# Nanobody design against a zinc-ribbon domain-containing protein

Target, a zinc-ribbon domain-containing protein: MNEIKDKILKALYLLENEKEKFSDEKFLKYCETVKTNIIKAFKERNLTKDEAKPLLNRVNKLLDLSEKKTITYEEDTKICPNCSTKNRANANFCRKCGHSLK

Starting nanobody (numbered sequentially, not by an antibody scheme): QVQLQESGGGLVQAGGSLRLSCAASGSTSSINRMGWYRQAPGKEREFVAGINIFDDTKYADSVKGRFTISRDNDTVYLQMNSLKPEDTAVYYCAASLRYYGYGLGYIDYWGQGTQVTVSS

Modelled complex:
Amino acid sequence: MNEIKDKILKALYLLENEKEKFSDEKFLKYCETVKTNIIKAFKERNLTKDEAKPLLNRVNKLLDLSEKKTITYEEDTKICPNCSTKNRANANFCRKCGHSLK
Amino acid sequence: QVQLQESGGGLVQAGGSLRLSCAASGSTSSINRMGWYRQAPGKEREFVAGINIFDDTKYADSVKGRFTISRDNDTVYLQMNSLKPEDTAVYYCAASLRYYGYGLGYIDYWGQGTQVTVSS
């Protein structure tokens, strides 16, 4: 349905172009909400694959930038002693090599 | 939170087949990718196969042509054919909420694992 796609497009525009109007916490929350709505719309067949993929790529790019900021500020990360990959602080196994991080 | 439950492991003769299942429950709407890792005794956990919500798949080179990942809603399957003794490992279901990284990217949830043993 075009109405659902239009709402998602408007939300992405705001997040991409008016980021300064959001606190870091609020920005992350809205990005997560938009992502959930895209996935739900695809699963409910309100978006086609060709419609959903570009939208999901856009919001994931925003989330990746937000996650990099979090890692840069050193909260909730740890370094794998085997391959030097950064992981979340509560991770039990490295996301790249599977090495124990307990 | 998300819970992952594997099933389908066991003992099989070389050349045989097994099918693993992983059912995700809880707050599953945010899952971007699901897949399988495996860990043999004395070795590091390695990526096996992954699938996203669009059914795009990725495989480790060592299993291409023998293993097939598929998905039905929040349940992911790994069909393992032409099994070899070197496929012996604990197989872990994994789920990623983020796009970042190789394989499945950051792994947010791991299952408890299911043993696969391939005898000669």

All structures and changes in binding described here were computed, not measured.

## The CDR3 loop

The first variant had serine in place of Tyr100 and aspartate in place of Gly105, both in the binder's CDR3. Tyr100 had rested against target Asp64, while Gly105 had grazed target Arg95. The variant ranked level with its parent, the starting design, and was not kept. Neither new residue held a steady contact, suggesting that the tyrosine's packing was dispensable.

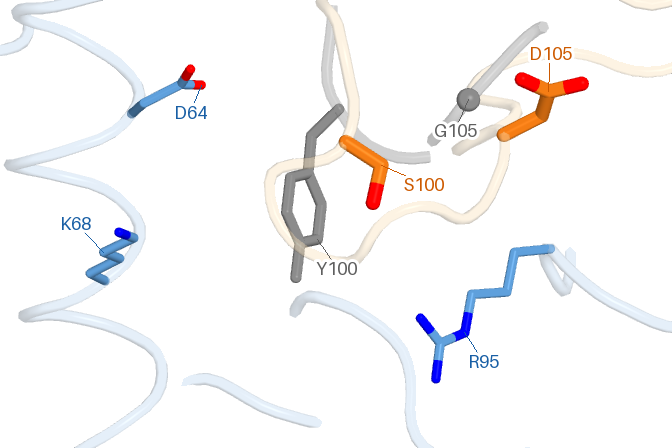
Serine at 100 and aspartate at 105 near target Asp64, Lys68 and Arg95, with old side chains gray, new ones orange and target residues blue. These views use one predicted model apiece and draw its polar contacts as dashes; the description keeps to bonds found in a majority of the models.

Next came glutamate in place of Arg98 and proline in place of Tyr99. Arg98 had formed a salt bridge with target Glu67, despite lying near the positive Lys35, and Tyr99 had leaned on target Asn60. This pair ranked lower. No reliable binding pose emerged, but glutamate could have repelled Glu67, and proline could have distorted the loop.

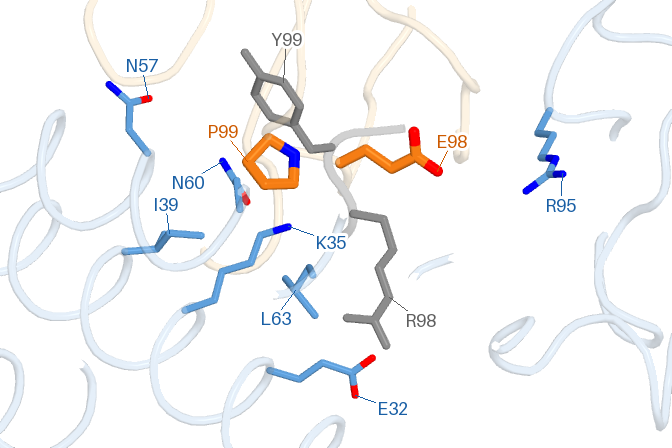
Glutamate at 98 and proline at 99, with target Lys35, Asn57, Asn60 and Leu63.

## CDR2 alongside CDR3

Another variant carried isoleucine in place of Phe54 and glutamine in place of Asp108. Phe54, in CDR2, had nestled among target Phe42, Lys49, Ala52, Lys53 and Leu56, whereas Asp108 had no lasting partner. It ranked below the parent. Its pose was uncertain, but a smaller, branched side chain probably filled that hydrophobic patch less well than a flat ring.

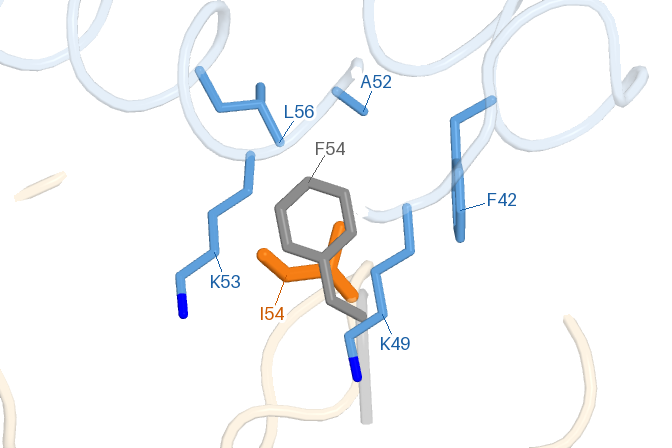
Isoleucine at 54 among target Phe42, Lys49, Ala52, Lys53 and Leu56.

Leucine in place of Ile53 was paired with phenylalanine in place of Tyr106. The old residues had lain against target Ile39 and Arg95, respectively. The ranking hardly moved, and the parent stayed. Both mutations largely preserved size and character, which may explain the tolerance, though the model settled on no clear pose.

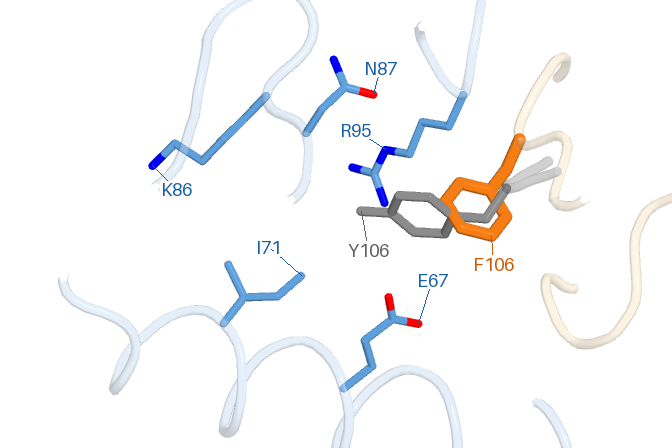
Phenylalanine at 106, with target Glu67, Ile71 and Arg95.

The following variant had asparagine in place of Tyr100, the neighbor of target Asp64, and tryptophan in place of Tyr102, which had no regular contact. It ranked about even with the parent and was set aside. Its pose was unresolved, but position 100 again appeared not to need a ring.

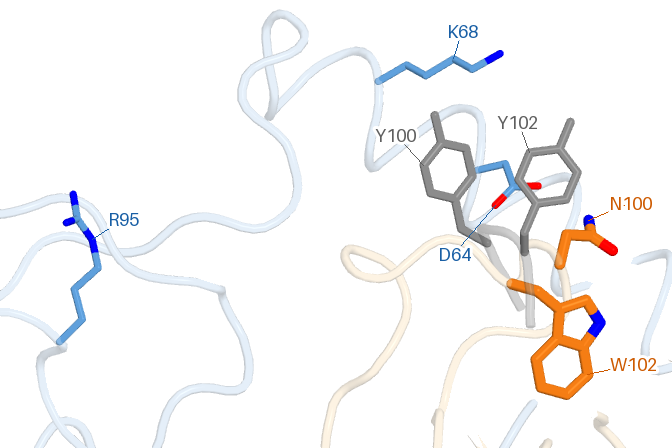
Asparagine at 100 and tryptophan at 102, with target Asp64, Lys68 and Arg95.

## CDR1, CDR3 and the helical face

Arginine in place of Asn32, in CDR1, came with serine in place of Gly105. Asn32 had brushed target Lys35, Leu56 and Asn60, and Gly105 had just reached target Arg95. The result ranked lower. Without a dependable pose the cause was unclear, although a long positive side chain might sit poorly between a lysine and a leucine.

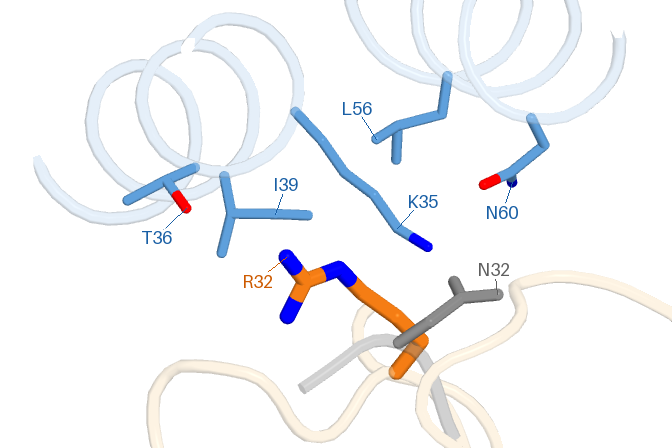
Arginine at 32, with target Lys35, Ile39, Leu56 and Asn60.

Arginine in place of Leu97 was then combined with aspartate in place of Gly105. Leu97 had made a backbone hydrogen bond to target Lys35, while Gly105 had skimmed target Arg95. The parent ranked above this variant, which gave no trustworthy pose to explain the drop.

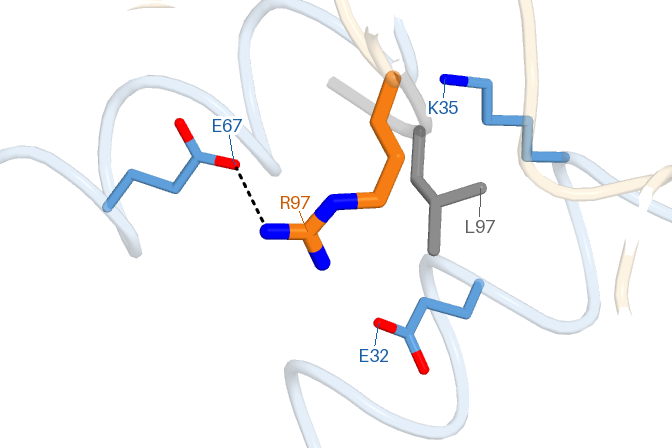
Arginine at 97, with target Glu32, Lys35 and Glu67.

One variant introduced tyrosine in place of Ile31 and tyrosine in place of Ile107. Ile31 had lightly touched target Ile39, and Ile107 had packed against target Arg95. Its rank was essentially unchanged, so it was not retained. Tyr31 found no steady partner, and Tyr107 formed a backbone-to-backbone hydrogen bond with Arg95. Binder Ser30 lost its hydrogen bond to target Thr36, perhaps cancelling any gain.

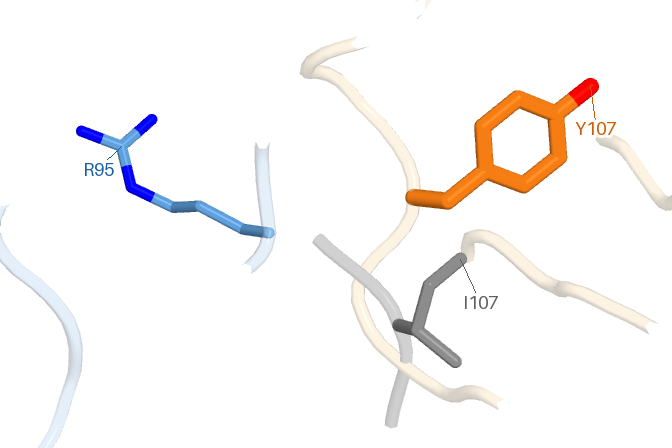
Tyrosine at 107 beside target Arg95.

Leucine in place of Asn32 was tried together with arginine in place of Leu97. Asn32 had only loosely met target Lys35, Leu56 and Asn60, and Leu97 had hydrogen-bonded to Lys35 through the backbone. This variant ranked higher and became the parent.

In a shifted pose, Leu32 packed against target Lys35, Ile39 and Leu56. Arg97 kept the backbone bond and gained a salt bridge to target Glu32, though it lay near the like charge of Lys35. Binder Ser30, Arg45 and Ile107 lost contacts with target Thr36, Gly98 and Arg95, respectively. Hydrophobic packing and charge pairing plausibly outweighed those losses. Since Arg97 had also appeared in a lower-ranked variant, any benefit from it seemed to depend on the accompanying mutation.

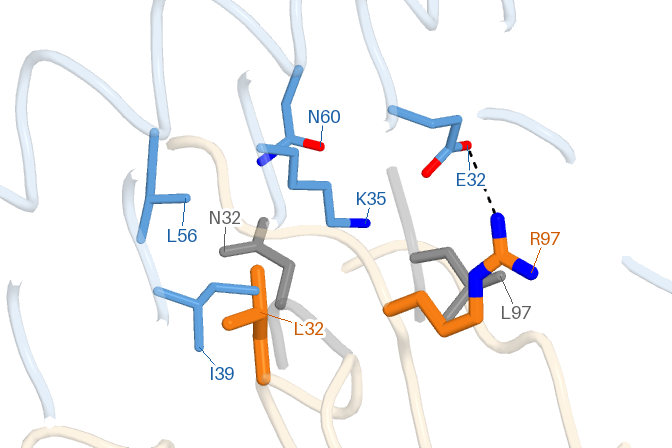
Leucine at 32 and arginine at 97, with target Glu32, Lys35, Ile39 and Leu56.

Valine in place of Leu32 was accompanied by asparagine in place of Asp108. Leu32 had covered target Lys35, Ile39 and Leu56, while Asp108 had no stable contact. The variant ranked on a par with the parent, which remained. Val32 packed only against Ile39, and Asn108 stayed unengaged, so a small hydrophobic residue apparently sufficed at 32.

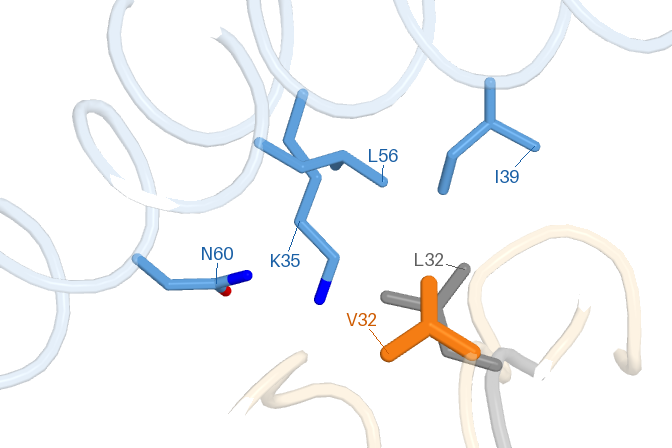
Valine at 32, with target Lys35, Ile39 and Leu56.

Then came serine in place of Arg98 and glutamate in place of Gly105. In this parent, Arg98 had made only glancing contact with target Lys35, Asn60, Leu63 and Asp64, as had Gly105 with target Gly98. The pair ranked lower. The pose was doubtful, but both variants lacking Arg98 had now fallen, hinting that its positive charge suited the target's nearby Asp64 and Glu67.

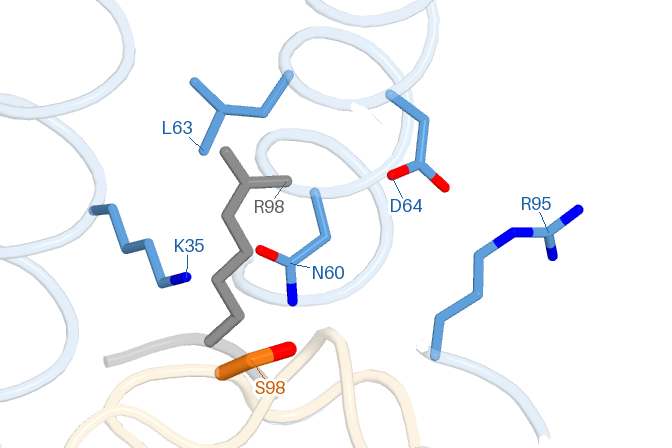
Serine at 98, with target Lys35, Asn60, Leu63 and Asp64.

## Around target Leu56

Serine in place of Phe54 was combined with tyrosine in place of Asp56. Phe54 had occupied the patch around target Phe42 and Leu56, and Asp56 had formed salt bridges with target Lys49 and Lys53. This variant ranked far lower. No firm pose was obtained, and the simultaneous removal of a hydrophobic anchor and an adjoining charge partner was the likely cause.

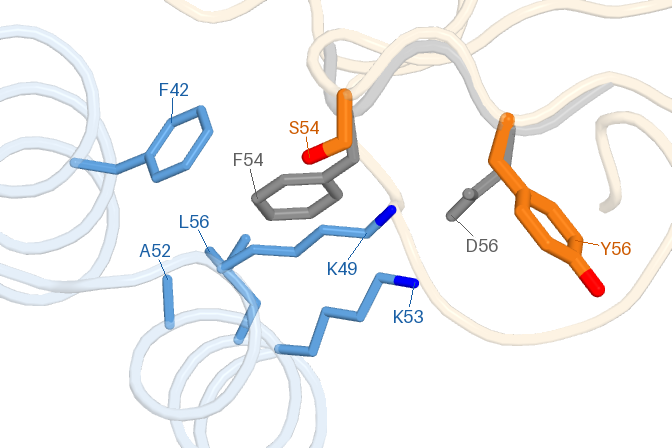
Serine at 54 and tyrosine at 56, overlaid on the parent's pose, with target Phe42, Lys49, Lys53 and Leu56.

A further variant had leucine in place of Tyr99 and tryptophan in place of Tyr106. Tyr99 had pressed against target Lys53 and Leu56, and Tyr106 against target Arg95. It ranked much the same and was not adopted. The pose moved, leaving Leu99 on target Leu56 and Trp106 just touching target Asp64. Binder Arg97 gained a salt bridge to target Glu67, and Arg98 packed against Asp64, possibly making up for the lost tyrosine contacts.

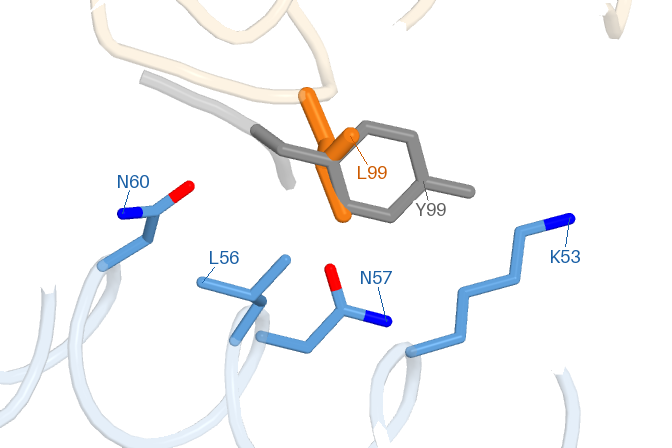
Leucine at 99, with target Lys53, Leu56, Asn57 and Asn60.

Arginine in place of Ile53 was paired with serine in place of Phe54. Ile53 had grazed target Phe42, at the edge of the patch that Phe54 filled. The rank fell far below the parent's, and the pose was unreliable. Arginine may have been unwelcome among the target's lysines, but the feature shared with the other steep drop was Ser54. This pointed to the phenylalanine as an anchor, although it was never mutated alone.

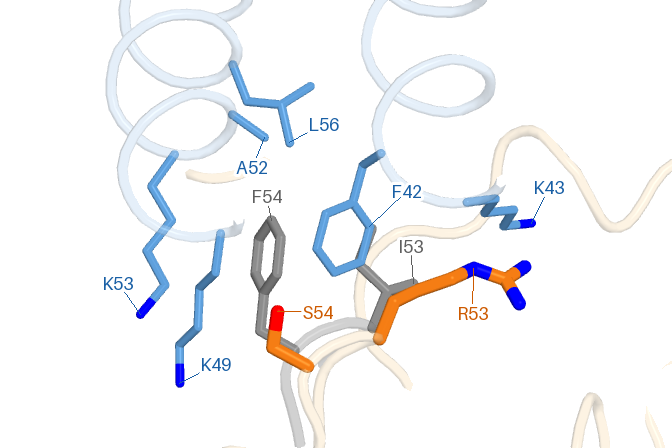
Arginine at 53 and serine at 54, overlaid on the parent's pose, with target Phe42, Lys43, Lys49 and Leu56.

## The middle of CDR3

Serine in place of Tyr100 came with glutamate in place of Leu104. Tyr100 had lain against target Asn57 and Asn60 in this parent, and Leu104 had no consistent contact. The variant ranked far higher and took over as parent. Neither new residue touched the target steadily, so contacts did not explain the gain. Ser100 had earlier been part of an unchanged result, so Glu104, the different parent or the combination may have mattered, perhaps through loop shape or overall charge.

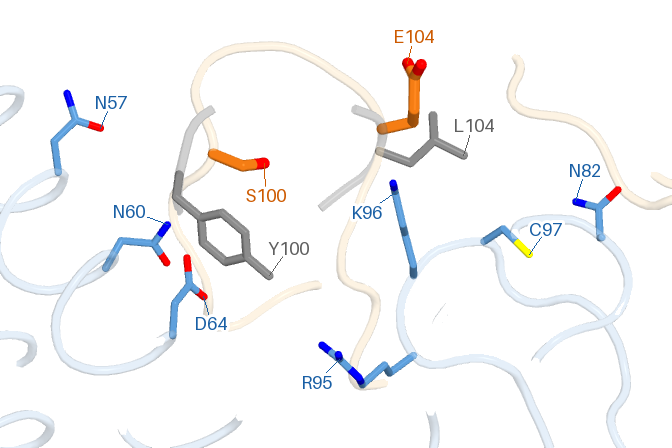
Serine at 100 and glutamate at 104, with target Asn57, Asn60, Arg95 and Lys96.

Glutamine in place of Tyr102 was joined by glutamate in place of Gly105. Tyr102 had lacked a steady partner, and Gly105 had brushed target Arg95, Lys96 and Cys97. This variant ranked higher, and both mutations were kept.

Neither new side chain made a lasting contact, but the pose shifted. Binder Arg98 gained a hydrogen bond to the backbone of target Asn60, and Ser100 also bonded to that residue. Tyr99 lost its backbone bond to Asn60, while Tyr106 and Trp110 left target Arg95 and Phe93. The effect was probably indirect, with CDR3 settling differently against the helices.

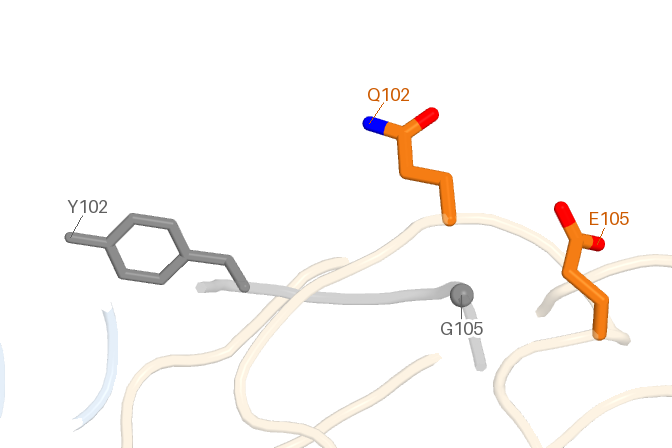
Glutamine at 102 and glutamate at 105, with the two binders superimposed and no target residue near enough to draw.

## What the predictions favor

That variant was the best overall, ranking far higher than the start, with a confidently predicted interface. It carried the new residues Leu32, Arg97, Ser100, Gln102, Glu104 and Glu105.

Final sequence: QVQLQESGGGLVQAGGSLRLSCAASGSTSSILRMGWYRQAPGKEREFVAGINIFDDTKYADSVKGRFTISRDNDTVYLQMNSLKPEDTAVYYCAASRRYSGQGEEYIDYWGQGTQVTVSS

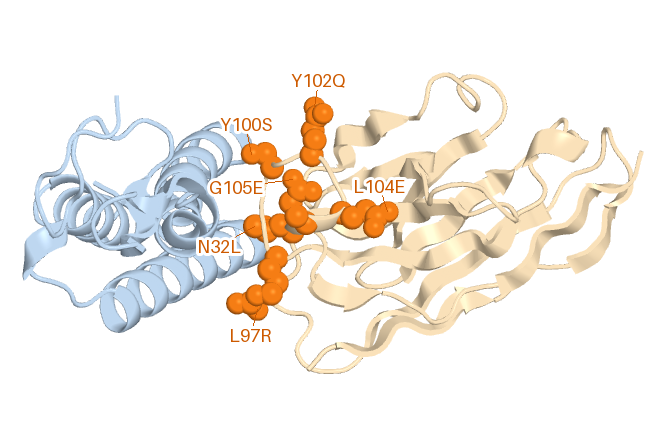
The final complex, with the target pale blue, the binder pale orange and the mutated side chains as orange spheres.

The predictions favor a binder that grips the target's helices with a hydrophobic center. Phe54 supplied an aromatic ring for the patch around target Phe42, Ala52 and Leu56, with Ile53 beside it. Position 32 suited leucine or valine against target Ile39. Tyr99 packed against target Lys53, Leu56 and Asn57, though leucine was tolerated there.

Around this center, they favor complementary charges: binder Asp56 with target Lys53, Arg97 with target Glu32, and Arg98 with target Asp64 and Glu67. Arg98 and the small, polar Ser100 also hydrogen-bonded to target Asn60. Polar or acidic residues at 102, 104 and 105 accompanied gains without steady contacts, and packing on target Phe93 and Arg95 appeared dispensable.

Because mutations came in pairs, the cautions are inferences. The predictions argue most strongly against losing the ring at 54, then against removing Arg98, and more tentatively against losing Asp56, placing proline at 99, or putting arginine at 32 or 53.